Replacements in a nanobody against the DsbD N-terminal domain

The target, a DsbD N-terminal domain-containing protein from a Saprospiraceae bacterium: MYILIFLFPYFFTSIYVPEFQKSTPVRWSFEIKKINNTEFEILATATIEKGWILYSQFTDDNGPVPTQFVIDEQVVRFEEKTTSMKEFDPLFEVEVIKFKDKAIFSKIIKKSATGKVNGYVTFMTCDGAKCLPPTDVNFNLDIN

The starting nanobody: EVQLVESGGGLVQAGGSLRLSCVASGITIDSSYLAWYRQPPGNERDWVATIIRSFLQYADSVKGRFTVSRDNAKNTLYLQMNSLEPEDTATYYCWDSKARIWGQGTLVTVSS

The predicted pose of the binder on its target:
Amino acid sequence: MYILIFLFPYFFTSIYVPEFQKSTPVRWSFEIKKINNTEFEILATATIEKGWILYSQFTDDNGPVPTQFVIDEQVVRFEEKTTSMKEFDPLFEVEVIKFKDKAIFSKIIKKSATGKVNGYVTFMTCDGAKCLPPTDVNFNLDIN
Amino acid sequence: EVQLVESGGGLVQAGGSLRLSCVASGITIDSSYLAWYRQPPGNERDWVATIIRSFLQYADSVKGRFTVSRDNAKNTLYLQMNSLEPEDTATYYCWDSKARIWGQGTLVTVSS
């Protein structure tokens, strides 16, 4: 039965949805995929409600708070997989880098001694008139 | 080396006013996202007000009563609190986005 061979790669994919996310316009989910025996890919996905925006990790820190990932108490830069927009923001009167609808972030990490990855993302969201305070979303991933 | 120090808390009767200060050292606050938070006794820390450059925003519970401002020359963030209510009783903290740190807090007690 050759169908089982195609299904085994999907059985190694883990999806982590934080147990508690307050009702917010940006919802996060986290996936971890095995690349090979020593490397794993973390995919962080932000689903962004219509009318709201999420700021890039690379937006200047002179207006809105940039998205920041922390893994094991260290700031980690993720690759931004979805297209961002660089635009003047009239609320802050500065140029910002932002996402609408969906933002996908990727990081390739090496196998850890503990088999676990613990971290959080800090982000800020606004709807063009108001902003919510910066928020942390924790993630805890198994990389067995 | 980087510090935020809140002051100006105290005991005040309902309907009264207080002005809180947050003095920053080791950083300049002129382009930071700055916020006031408060932690009522036995509760979580709640957002109160934000200032980023010229953008101001307030929690609904304090709109029209509280005013946030900044004096860049003194490297100081202010919170003017008017028409205080017993539910405003809390330890008040400032937060700075660039350093991502909290101050030690200043206690405000509003008596009926």

The site combines target loop residues, including D61 to G63, V65, P66, L91, F92, K130, C131, P133 and P134, with strand residues Q68, E93, V94, T122 and M124. All structures and binding effects here are computed, not measured. Numbering is sequential along each chain, not by an antibody scheme. Replaced residues are always the binder's, and those they touch are the target's. The baseline is the best design so far.

Problem: In CDR3, K98 rests against D61, while R100 hydrogen-bonds to Q68 and the P66 backbone. Give me a call on K98V with R100G: keep, cut, or indifferent?

Solution: Cut; predicted binding worsens sharply. No reliable pose emerges. Losing both long, positive side chains probably removes polar anchors.

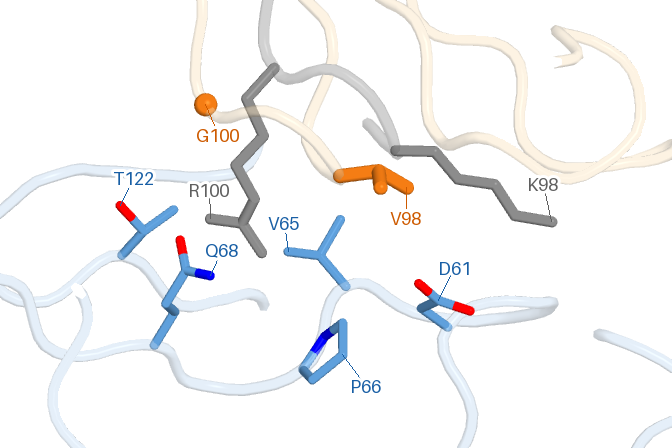
K98V and R100G near target D61, P66 and Q68, with old side chains gray, new ones orange and target residues blue. Here and below, any dashes link polar atoms that lie close in one sampled model; only those that persist from model to model count as bonds in the text.

Problem: S31 in CDR1 touches N62, and F55 in CDR2 packs against L91, F92 and C131. What would you expect from S31I with F55Y?

Solution: Expect much weaker binding. I31 only grazes D61. Y55 keeps the old partners, adding K130 and a hydrogen bond to the C131 backbone, so the contacts do not explain the loss.

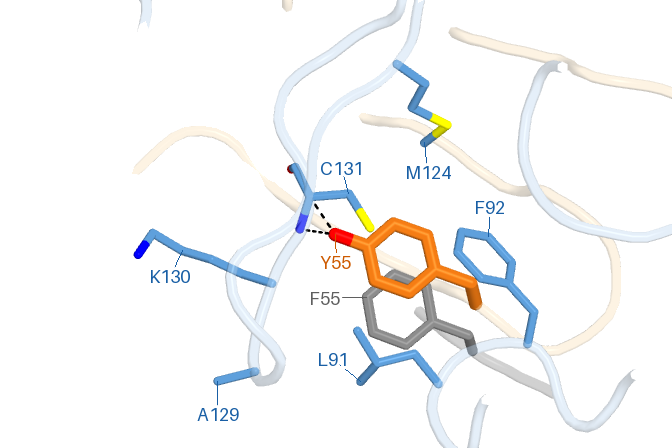
F55Y beside target L91, F92, K130 and C131.

Problem: Y33 lies against V65, M124 and P134, and R100 holds P66 and Q68. If Y33H and R100T were made, would predicted binding suffer?

Solution: Yes, badly. The model finds no convincing pose. Histidine may cover the nonpolar patch poorly, and threonine lacks arginine's reach.

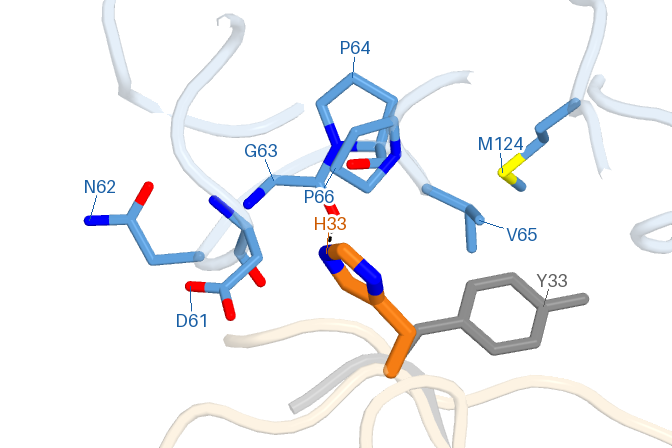
Y33H near target V65, P66 and M124.

Problem: Y33 covers V65, M124 and P134; R53 hydrogen-bonds to the N62 and F92 backbones and touches V94. Would you kindly say whether Y33F with R53F is predicted to improve on the baseline?

Solution: No, it is a long step backward, with no dependable pose. Phenylalanine cannot make arginine's side-chain hydrogen bonds, and the lost tyrosine hydroxyl may matter too.

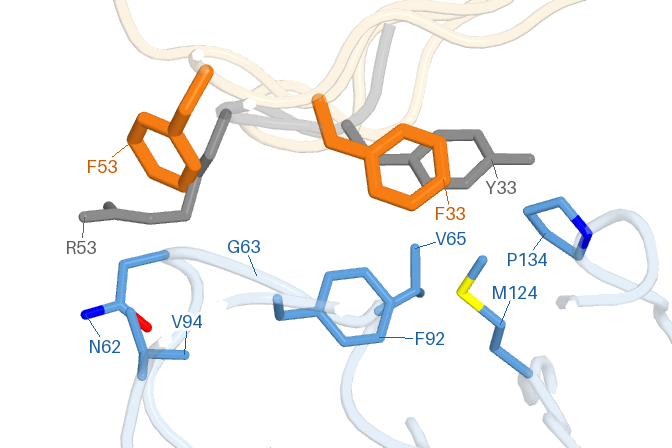
Y33F and R53F among target N62, V65, F92 and M124.

Problem: I52 sits against G63 and F92, and R100 bonds to P66 and Q68. What happens to binding with I52F and R100S?

Solution: It is predicted to fall steeply, and the pose is uncertain. A ring may crowd position 52, while serine is probably too short to stand in for R100.

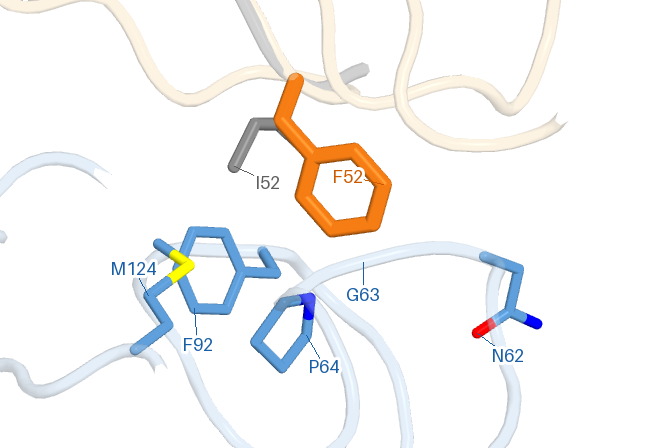
I52F near target G63 and F92, overlaid on the baseline pose.

Problem: Y33 meets V65, M124 and P134, and R53 meets N62, F92 and V94. Keep, cut, or indifferent on Y33F with R53D?

Solution: Cut; computed binding is far worse, with no trustworthy pose. Aspartate is short and negative, presumably a poor partner for backbone carbonyls, though Y33F could share the blame.

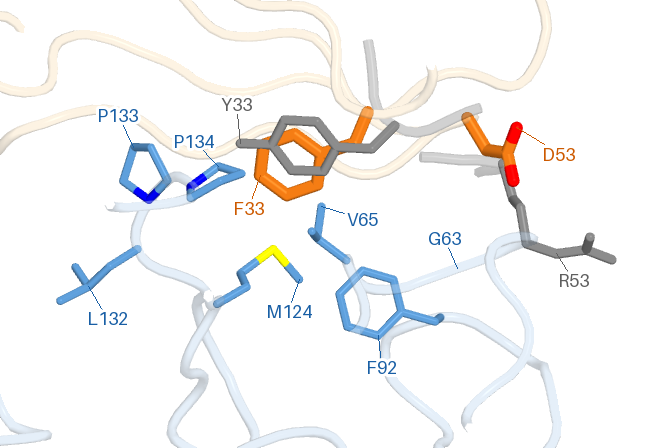
Y33F and R53D near target V65, F92, M124 and P134.

Problem: Y33 packs against V65, M124 and P134, and F55 against L91, F92 and C131. What would you expect from Y33P with F55W?

Solution: Expect far weaker binding. The binder finds no settled position. Proline removes a broad ring and constrains the backbone, and tryptophan may be too large here.

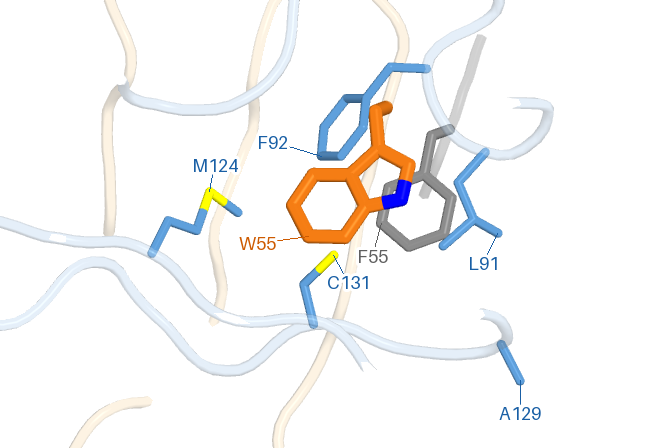
F55W beside target L91, F92 and C131.

Problem: W95 touches P134, and R100 bonds to P66 and Q68. Would predicted binding suffer with W95Y and R100K?

Solution: Yes, it would. Y95 has no lasting contact, while K100 instead hydrogen-bonds to T122 and forms a salt bridge with D136. Positive charge alone apparently does not reproduce arginine's contacts.

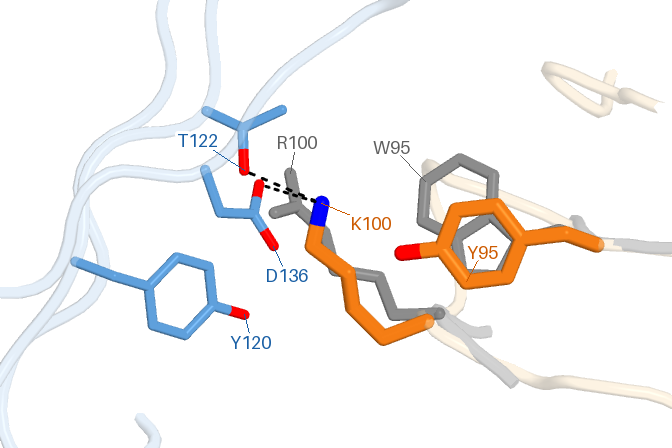
W95Y and R100K near target Y120, T122 and D136, with the old binder overlaid on the new pose.

Problem: I52 contacts G63 and F92, and R53 contacts N62, F92 and V94. Is I52P with R53K predicted to be an improvement?

Solution: No, a step backward. The binder docks differently, with P52 on L91 and K53 on E93. Losing arginine's backbone hydrogen bonds, or stiffening CDR2, may unseat it.

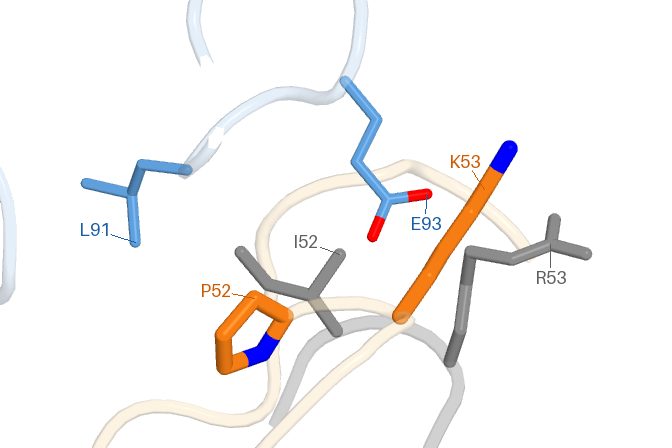
I52P and R53K near target L91 and E93, with the old binder overlaid on the new pose.

Problem: S31 touches N62, and S32 has no stable partner. What happens to binding with S31Y and S32T?

Solution: It is predicted to go up, and both replacements enter the baseline. Y31 brushes D61, N62 and G63, and T32 brushes D61. Binder R53 gains packing on F92, and binder S97 a hydrogen bond to D61, so the benefit may be indirect.

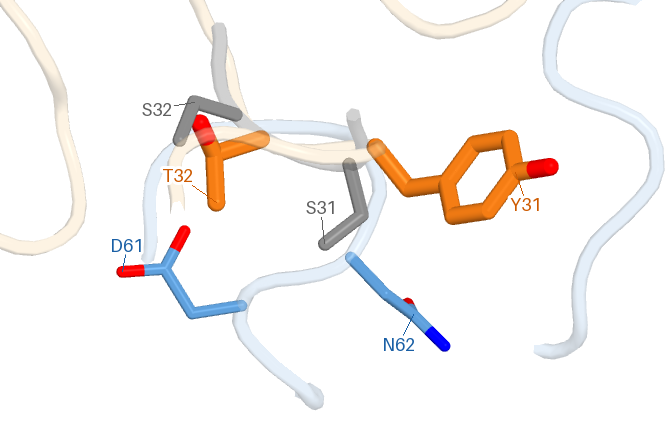
S31Y and S32T beside target D61 and N62.

Problem: I52 packs against G63 and F92, while K98 now only skims D61. Your call on I52A with K98R: keep, cut, or indifferent?

Solution: Keep; predicted binding improves, and both join the baseline. A52 still touches F92, and R98 forms a salt bridge with D61. Binder S54 gains a hydrogen bond to E93, while binder S97 loses its bond to D61. R53 trades its N62 hydrogen bond for packing on N62 and G63. The charge pair and a closer-fitting CDR2 are both plausible causes.

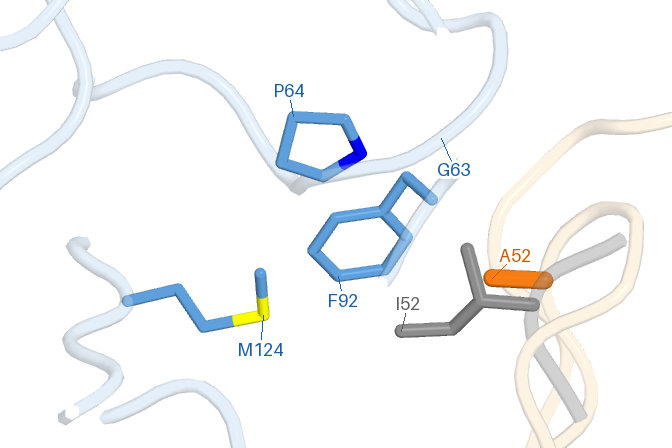
I52A near target G63, F92 and M124.

Problem: F55 lies on L91, F92 and C131; R100 bonds to the P66 backbone and rests on Q68. What would you expect from F55N with R100Y?

Solution: Expect much weaker binding. The pose shifts: N55 hydrogen-bonds to P90, L91 and E93, and Y100 lies on P134. Binder Y33 leaves V65 and P134, and binder W47 leaves P133. The new polar contacts seemingly cannot repay the lost nonpolar packing.

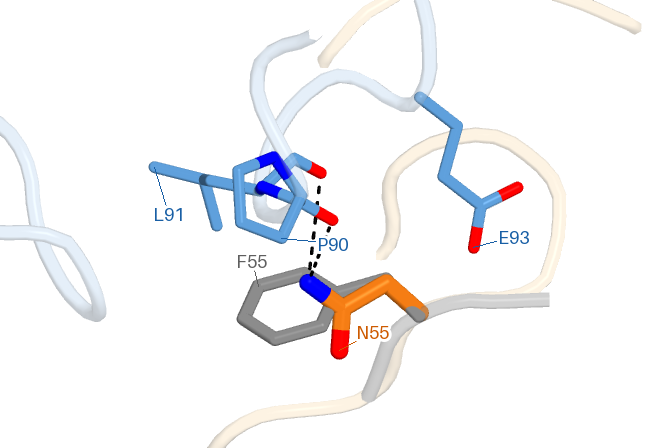
F55N near target P90, L91 and E93, with the old binder overlaid on the new pose.

Problem: R53 packs against N62, G63 and V94 and bonds to the F92 backbone; R100 holds P66 and Q68. Would predicted binding suffer with R53P and R100P?

Solution: Yes, severely. In a different pose, P53 touches E93 and P100 has no regular partner. Proline donates no hydrogen bonds and may distort both loops.

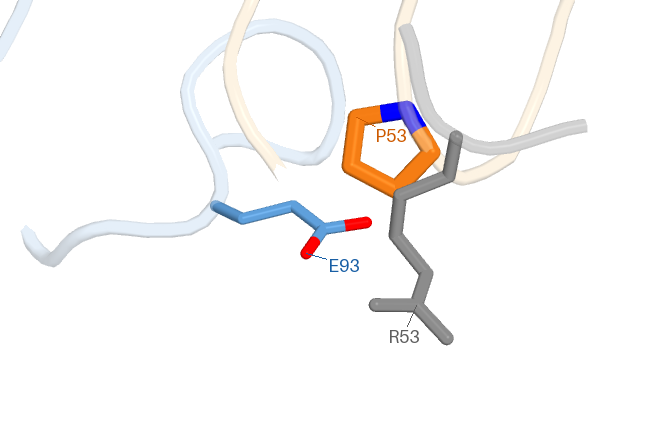
R53P near target E93, with the old binder overlaid on the new pose.

Problem: F55 contacts L91, F92 and C131, and S97 touches V65. Would you kindly say whether F55V with S97D is predicted to beat the baseline?

Solution: No, it falls far behind. The binder reorients, leaving V55 on L91 and D97 on F92. Valine probably underfills the ring's space, and aspartate may be unwelcome near target V65 and D61.

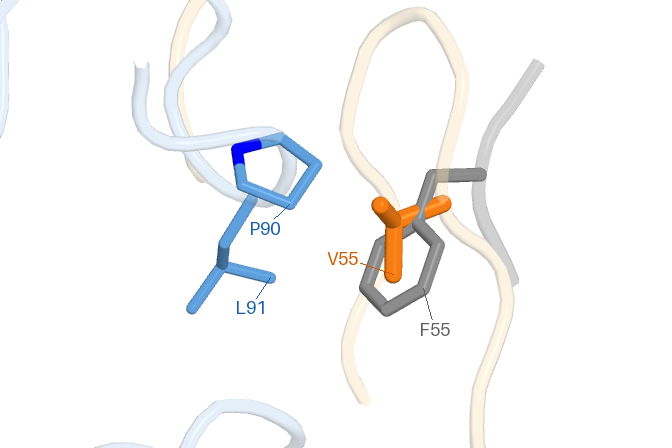
F55V near target P90 and L91, with the old binder overlaid on the new pose.

Problem: R53 spans N62, G63, F92 and V94, and S54 hydrogen-bonds to E93. What happens to binding with R53T and S54N?

Solution: It is predicted to drop sharply. N54 keeps the E93 bond, but T53 makes no steady contact, and binder R98 loses its salt bridge with D61. The missing arginine is the likelier cause.

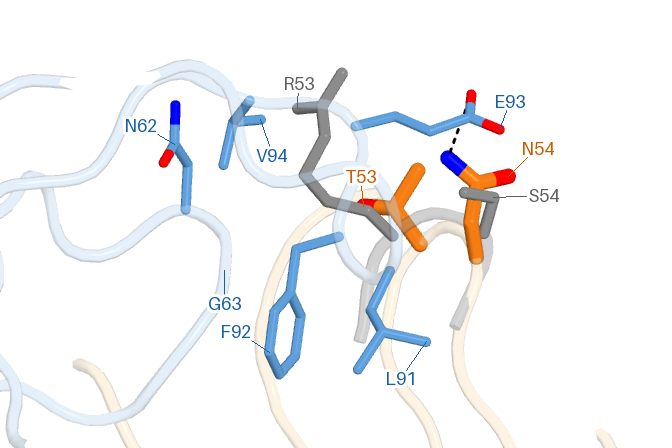
R53T and S54N near target N62, F92, E93 and V94.

Problem: A52 touches F92, and L56 has no consistent contact. Keep, cut, or indifferent on A52G with L56I?

Solution: Cut; predicted binding is far worse, and no credible pose appears. Glycine gives up the methyl group and may loosen CDR2, though isoleucine could also alter the loop.

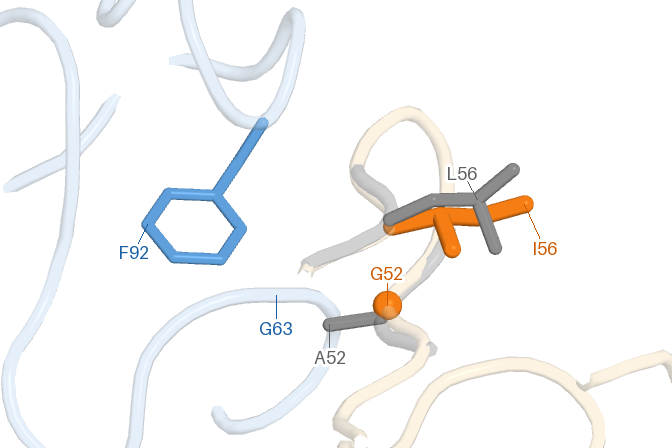
A52G and L56I near target G63 and F92, overlaid on the baseline pose.

Problem: A52 rests on F92, and R53 reaches N62, G63, F92 and V94. What would you expect from A52V with R53E?

Solution: Expect far weaker binding. V52 packs against G63 and F92, but E53 hardly reaches N62, and binder Q57 loses K130. Reversing the charge near acidic target D61 and E93 is a likely problem.

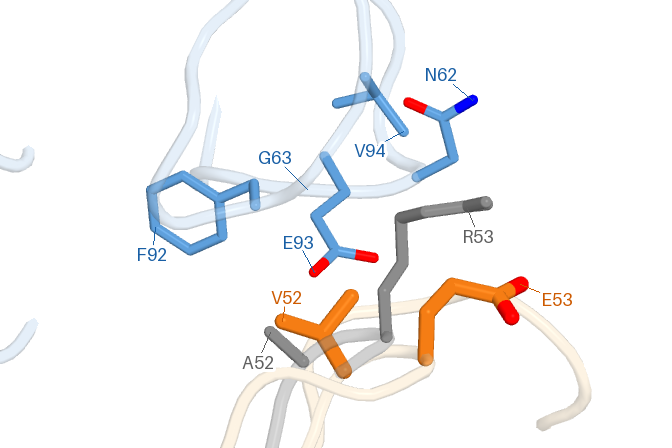
A52V and R53E near target N62, G63, F92 and E93.

The best design carries S31Y, S32T, I52A and K98R. It is predicted to bind far better than the start, with a confidently modelled interface: EVQLVESGGGLVQAGGSLRLSCVASGITIDYTYLAWYRQPPGNERDWVATIARSFLQYADSVKGRFTVSRDNAKNTLYLQMNSLEPEDTATYYCWDSRARIWGQGTLVTVSS

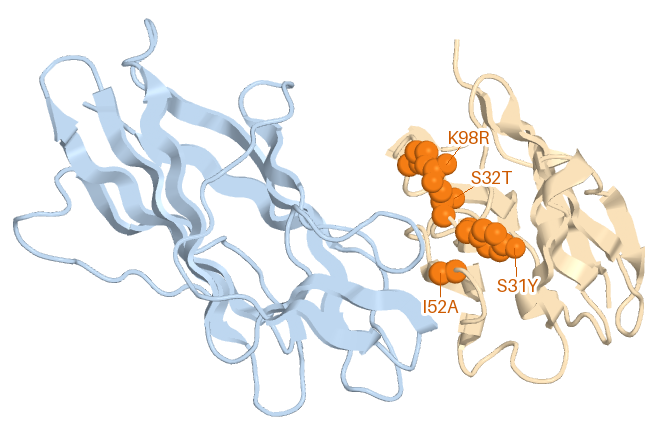
The final complex, with the target pale blue, the binder pale orange and the changed side chains as orange spheres.

The predictions favor an aromatic core: binder Y33 on target V65, M124 and P134, W95 on V65 and P134, W47 on P133, and F55 on L91, F92 and C131. Around it they favor arginines, with binder R53 bonding to the target's F92 backbone, R98 pairing with D61, and R100 bonding to the P66 backbone. Binder S54 and Q57 add hydrogen bonds to target E93 and the C131 backbone. Alanine suits binder position 52, and tyrosine and threonine suit 31 and 32.

The predictions argue against replacing binder Y33, R53, F55 or R100, even with similar residues, and against acids at 53 or 97 and prolines at contact positions. Every round changes two residues, so each single-position preference remains an inference.